# Fitting a minibinder to a DUF924 protein

The site on this target, a DUF924 domain-containing protein from Woeseiaceae, posed a problem of mixed chemistry. Its helices and loops placed leucine, valine and methionine among glutamines and charged residues, so a binder had to cover greasy surface without stranding polar groups away from water. All structures and binding outcomes here were computed, with each verdict drawn from a predicted interface and none measured.

Target sequence: MNETTAADVLKFWFDDIEKVRWFKSDPDFDRELEERFGALLAAARNGELTDWCETASGYLALIIVLDQFSRNIFRGRADAFAADDQALQLTLDGIDKGIDEELTLEQRSFFYLPLRHAEDLVMQQLGLRKTRELNAAGYGSDKYALNHLQLIERFGRFPHRNRVLGRADTIEEAQYLADGSAGF

Starting binder, 70 residues: MRFTRRERRAAWARLERFAERYLRRMFDRRGLRGPYDPRRYARAMRTFRRAAGLLLGDDEDLRRLLRLAD

This is the structural model for those sequences.
């Protein structure tokens, strides 16, 4: 019996790896994640891990698998974003039920990431609100949340995803991408 | 409070019209959420309304939402 548990995911993500790896492009780390968690991600996407939602920890672990592991395992492909709506529904349901209030501030920051990843103005606004609640409690800053919201206000979507998703740039998006201003 | 109940109801109606235009664009033009499907569209609209409702009690959040509706 070698099934990966929600506790295994949280230990790996918050305790075992260095936090600099969370958002850094690293092909070796991506391969490590695929080898260790690729089957788990497939099961999560297929709706096979809904029992993880019986605890706040399991709820968070499932969101991390769907939202974060997807981005490592499918880096550079449209599949990196394919579970975003599923993760977003978990985040919204969890906020409605108060699940996020049971988590540490650092854990909550990952609980809310699906909001920041949504190409939707209202989700971005809620994400900024939740980020600022963390900031008021002493955790993090609103720099990236505000930047993401401003992109959605301006373009309605994230221009950096256009090539991977097979979307043609608008003239305004092409200018923005050419300016290199996305390097926040 | 800077917004009356009547003003909030009017703002909500504007947000719903915005949501319908926005989501229709996202399904129709680029397939960002896939081909149009009434069930997926209805689910996306319910999700939008839920998130907007979570924001409704704060005047600054409401002002920002109203800017989006313009």
């Amino acid at each position: 019996m070698n099934e990966t548990t929600a506790a295994d995911v949280l230990k790996f993500w918050f305790d075992d790896i260095e936090k600099v790896r969370w958002f850094k492009s690293d092909p070796d780390f991506d391969r490590e994640l695929e080898e260790r968690f690729g089957a788990l991600l497939a099961a999560a996407r297929n709706g096979e891990l809904t029992d993880w939602c019986e605890t706040a920890s399991g709820y968070l672990a499932l969101i991390i698998v769907l939202d974060q592991f997807s981005r490592n395992i499918f880096r550079g492909r449209a599949d990196a974003f394919a579970a975003d709506d599923q993760a977003l529904q978990l985040t919204l349901d969890g906020i409605d039920k108060g699940i996020d209030e049971e988590l540490t501030l650092e854990q909550r920051s990952f609980f809310y990431l699906p909001l920041r990843h949504a190409e939707d103005l209202v989700m971005q606004q809620l994400g900024l609100r939740k980020t600022r609640e963390l900031n008021a409690a002493g955790y993090g800053s609103d720099k990236y949340a505000l930047n993401h919201l401003q992109l959605i206000e301006r373009f309605g979507r994230f221009p950096h995803r256009n090539r991977v998703l097979g979307r043609a740039d608008t003239i305004e998006e092409a200018q923005y991408l050419a300016d290199g201003s996305a390097g926040f | 409070m800077r917004f009356t109940r009547r003003e909030r109801r009017a703002a909500w109606a504007r947000l719903e019209r915005f949501a319908e235009r926005y989501l229709r664009r996202m399904f129709d033009r680029r397939g960002l959420r896939g081909p149009y499907d009434p069930r997926r569209y209805a689910r996306a609209m319910r999700t939008f309304r839920r998130a907007a409702g979570l924001l409704l009690g704060d005047d600054e959040d409401l002002r920002r939402l109203l800017r989006l509706a313009d």

In the starting model, the binder's second and third helices lay against target L92, I95 and the stretch from L121 to R129, while its first helix reached the loop holding target E119 and D120. Every replacement was made in the binder and compared with the baseline, the best design up to that point.

## Round 1

With L to F at position 55 and D to Q at position 61, the variant seemed, in prediction, to bind less strongly than the baseline. Binder L55, in the second helix, had rested against target Q125, L126 and R129, and D61, in the third, had formed a salt bridge with that arginine. The variant could not be placed reliably. Added bulk or lost charge could have been responsible.

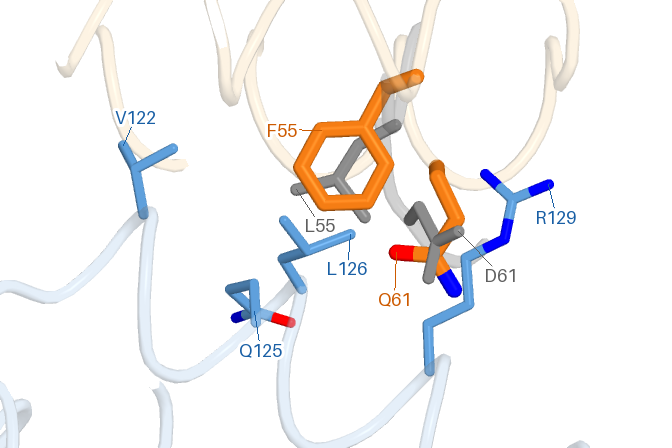
L to F at position 55 and D to Q at position 61 near target Q125, L126 and R129, with old side chains gray, new ones orange and target residues blue. Each close-up shows one of several predicted models, with close polar atoms joined by dashes; the text follows the consensus of the predictions, so the two can differ.

## Round 2

Here A to D at position 51 and L to F at position 54 lowered predicted binding. Both sat in the second helix, A51 against target M123 and L54 against target I95 and L126. No dependable pose emerged. Burying a carboxylate is costly, and a ring may not fit where leucine does, but neither replacement was tested alone.

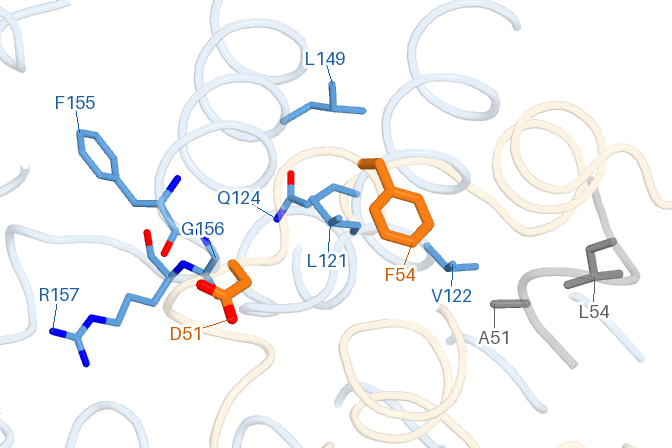
A to D at position 51 and L to F at position 54, overlaid on the earlier pose, with target residues including L121, V122 and F155.

## Round 3

The binder was altered by L to A at position 55, and its modelled grip loosened. The pose became uncertain. Alanine could hardly cover target Q125, L126 and R129 as leucine had, which suggested that leucine's nonpolar bulk was useful there.

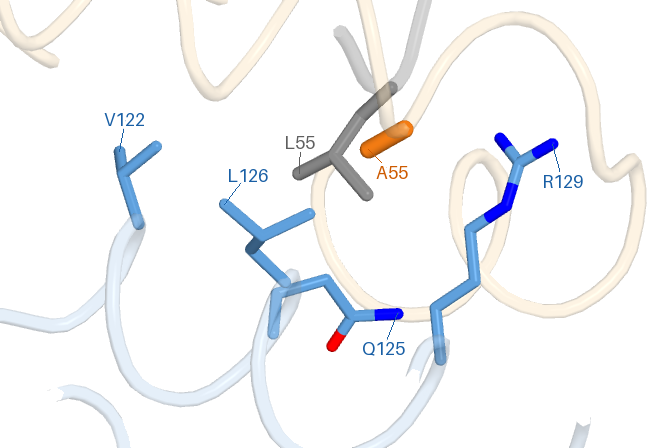
L to A at position 55, with target V122, Q125, L126 and R129.

## Round 4

Replacing Y with F at position 22 seemed to diminish predicted affinity. Binder Y22, in the first helix, had leaned on target D120 and hydrogen-bonded to the backbone of target E119. Phenylalanine kept the ring without the hydroxyl, and the complex had no trustworthy arrangement. A ring left without a polar tip may have suited this acidic loop poorly.

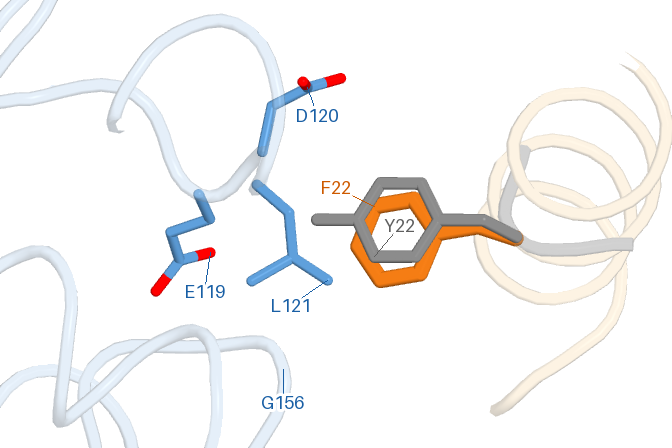
Y to F at position 22, overlaid on the earlier pose, near target E119 and D120.

## Round 5

Binding was assessed for R to K at position 50, L to I at position 54 and E to L at position 60; the variant was predicted to bind less strongly than the baseline. Binder R50, in the second helix, had touched target L92 and formed a salt bridge with target D93. Binder L54 had covered target I95 and L126, while E60 had no steady partner. The position of the variant was unresolved, and no single replacement could be blamed.

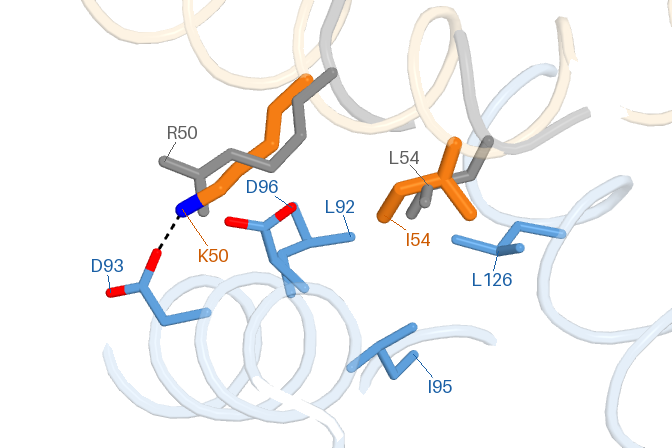
R to K at position 50 and L to I at position 54, with target L92, D93, I95 and L126.

## Round 6

The variant with D to E at position 61 showed reduced binding in the prediction. It kept the charge that had paired with target R129, yet gave no convincing pose. The extra methylene perhaps misplaced the carboxylate, since salt bridges depend on reach as well as charge.

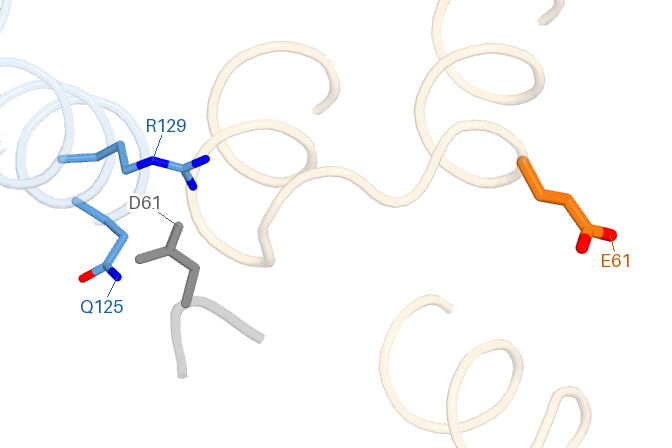
D to E at position 61, overlaid on the earlier pose, with target Q125 and R129.

## Round 7

With Y to S at position 22, the variant seemed to bind about as strongly as the baseline in the model. Serine made no lasting target contact, and binder R33 lost its salt bridge to target D120. The contacts did not explain why serine was tolerated when phenylalanine was not, but tyrosine's hydrogen bond was apparently dispensable at this stage. Y22 was kept.

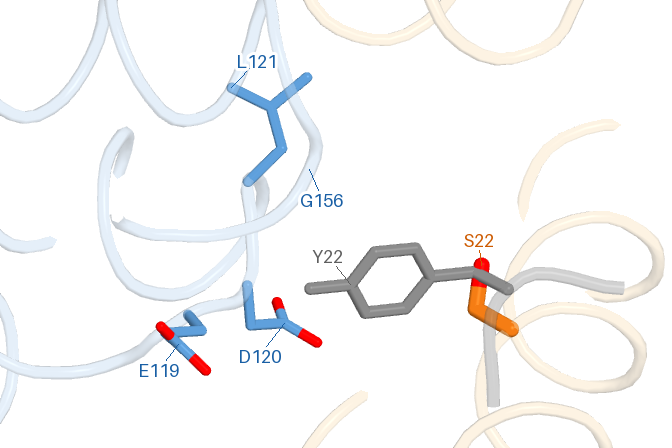
Y to S at position 22, near target E119, D120 and L121.

## Round 8

Here M to Q at position 26, L to R at position 55 and R to Q at position 64 lowered computed binding. Binder M26, in the first helix, had grazed target E119 and G156, and R64, in the third, had lain along target Q125. No reliable complex was found. An arginine at 55 might have repelled target R129, though its effect was not isolated.

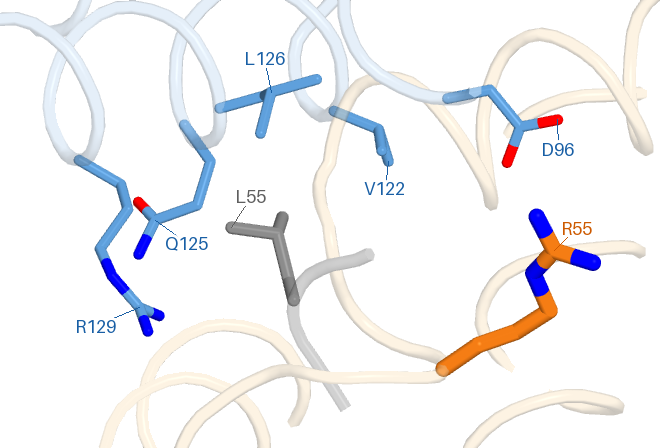
L to R at position 55, overlaid on the earlier pose, near target Q125, L126 and R129.

## Round 9

The binder was altered by M to N at position 26, and its predicted hold weakened. The pose was again doubtful. Methionine's faint contacts with target E119 and G156 hardly explained this, although both variants with an amide there had fared worse. The starting design remained the baseline.

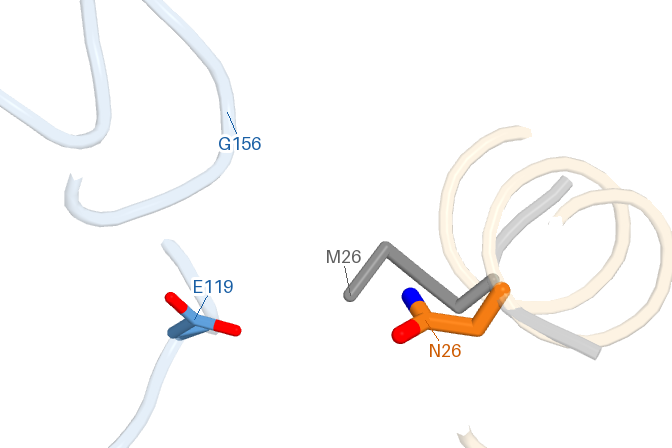
M to N at position 26, overlaid on the earlier pose, with target E119 and G156.

## Round 10

Replacing G with P at position 34 seemed to enhance predicted affinity greatly. Neither residue, in the loop after the first helix, touched the target steadily. Elsewhere, binder Y22 gained hydrogen bonds to target D120 and the backbone of target L121 and V122, while binder R33 lost its bridge to D120. Proline restricts the backbone, so it may have steadied the loop and helped seat the first helix. This became the baseline.

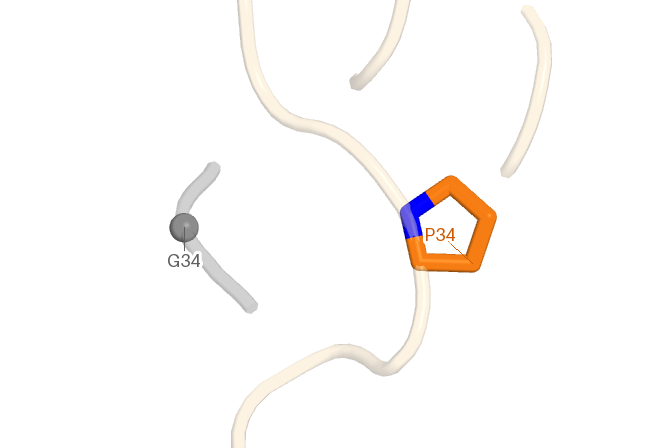
G to P at position 34, with the old binder overlaid on the new pose and no target residue close enough to draw.

## Round 11

Binding was next assessed for R to F at position 50, and the variant was predicted to bind more strongly than the baseline. The arginine, by then, had touched target L92 and bridged to target D96. Phenylalanine gave up that bridge but lay against L92, I95 and D96, plausibly a better match for this partly greasy patch.

Nearby, binder R30 traded a hydrogen bond to the backbone of target E119 for a salt bridge with target D85. Binder R43 moved from D85 to target Q89, and binder T47 lost its hydrogen bond to Q89 while gaining contact with L92. F50 was carried forward.

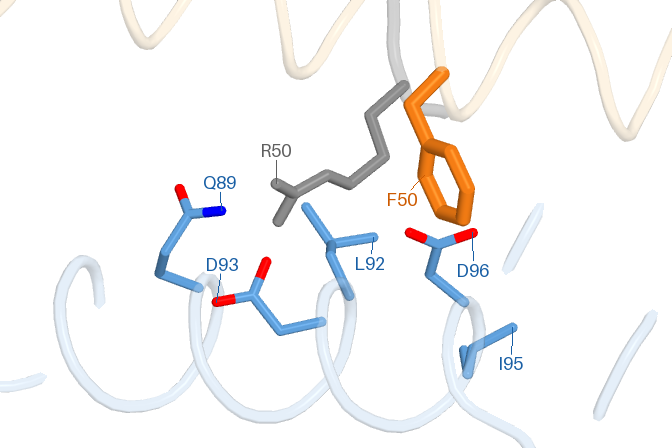
R to F at position 50, with target L92, I95 and D96.

## Round 12

The variant with A to E at position 51, D to E at position 58 and L to I at position 65 showed sharply reduced binding in the model. Binder A51 had touched target M123, loop residue D58 had brushed target R129, and L65, in the third helix, had met target V122 and Q125. No credible pose remained. An acid at 51 was a suspect, as in round 2, but again had company.

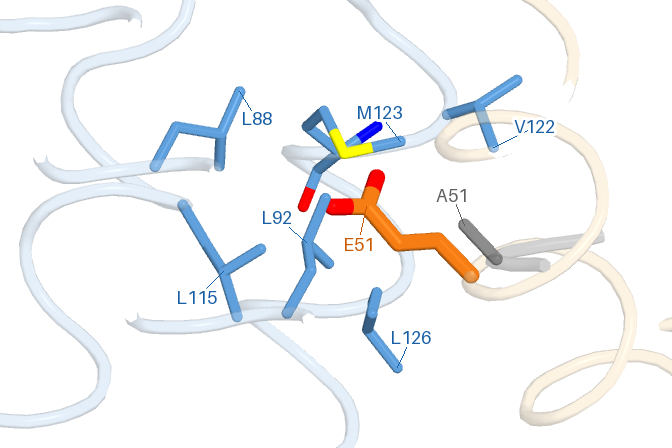
A to E at position 51, overlaid on the earlier pose, near target V122, M123 and L126.

## Round 13

With R to W at position 43 and A to G at position 51, the variant seemed, by computation, to bind far less strongly than the baseline. Binder R43, in the second helix, had rested on target Q89, and A51 on target M123. The variant's placement was uncertain. Tryptophan may have crowded the site, or glycine may have destabilized the helix while removing a small nonpolar contact.

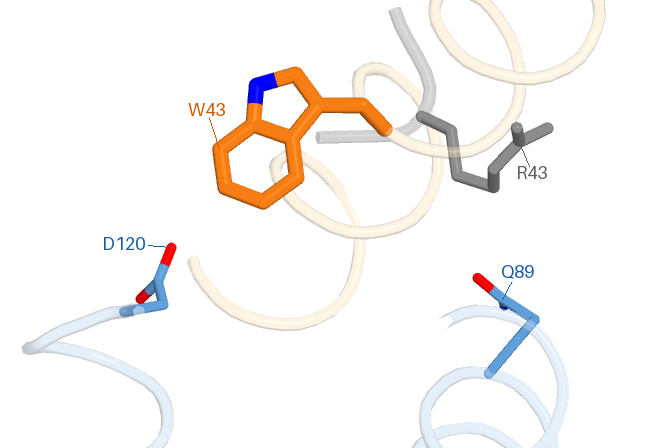
R to W at position 43, with target Q89 and D120.

## Round 14

Here R to S at position 29 and R to Q at position 43 raised predicted binding. In the first helix, binder S29 retained arginine's contact with target G156 and its backbone hydrogen bond to target R157, and added a hydrogen bond to the G156 backbone. Binder Q43 hydrogen-bonded to target Q89, which arginine had merely touched. Shorter polar side chains apparently suited these partners, though the credit could not be divided. Both were kept.

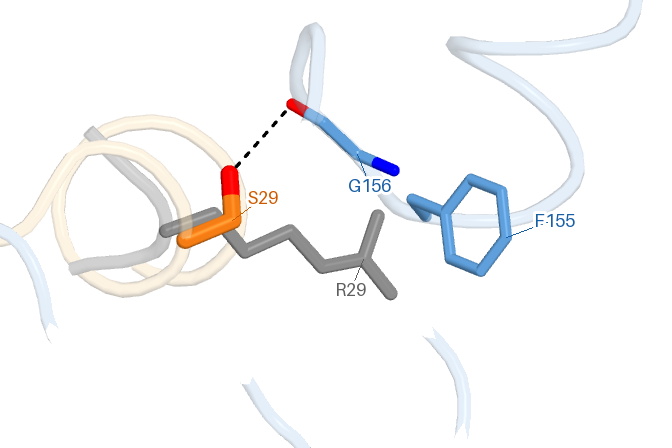
R to S at position 29, with target F155 and G156.

## Round 15

The binder was altered by E to M at position 16, T to N at position 47 and G to D at position 57, and its modelled grip tightened. Position 16, in the first helix, had no steady target contact before or after. In the second helix, T47 had touched target L92 and M123; N47 kept L92 and hydrogen-bonded to target Q89. Binder D57 formed a salt bridge with target R129, where glycine had offered nothing. Binder A51 also shifted from M123 to target L126, which binder L55 no longer touched. The new polar bonds plausibly helped, but neither was isolated. All three replacements were retained.

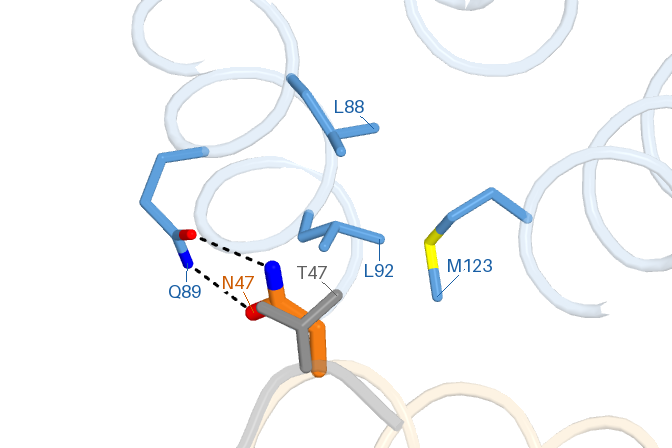
T to N at position 47, with target Q89, L92 and M123.

## What this target wants

The round 15 design was the best overall, with a confidently modelled interface and far stronger predicted binding than the start.

Final binder: MRFTRRERRAAWARLMRFAERYLRRMFDSRGLRPPYDPRRYAQAMRNFRFAAGLLLDDDEDLRRLLRLAD

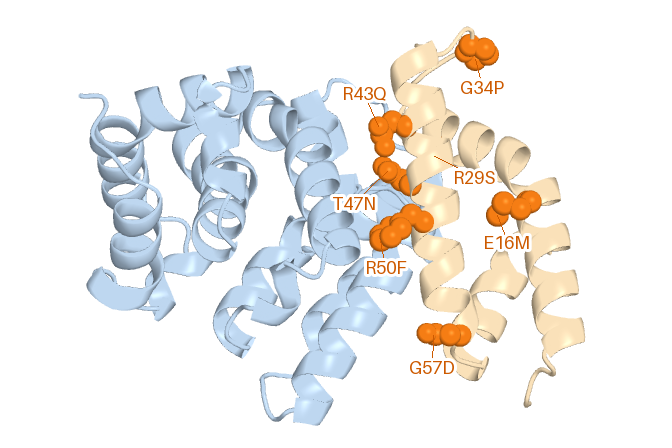
The final complex, with the target pale blue, the binder pale orange and side chains that differ from the start as orange spheres.

The predictions favored a nonpolar centre. Binder F50 covered target L92 and I95, A51 and L54 met L126, L55 lay along Q125 and R129, and F48, L65 and L68 covered V122 and L121.

Around that centre, they favored well-matched polar groups: binder amides at 43 and 47 for target Q89, aspartates at 57 and 61 for R129, serine at 29 for the G156 backbone, and tyrosine at 22 for D120 and the neighboring backbone. Binder R30 and R40 paired with target D85, and R64 with target E153. Away from the interface, proline at 34 gave the largest predicted gain.

The predictions argued against alanine at binder position 55, phenylalanine at 22, asparagine at 26 and glutamate at 61, each tested alone in the starting design. Acids or glycine at 51, substitutes for L54, larger residues at 55 and tryptophan at 43 appeared only in losing combinations, so the case for avoiding them was less certain.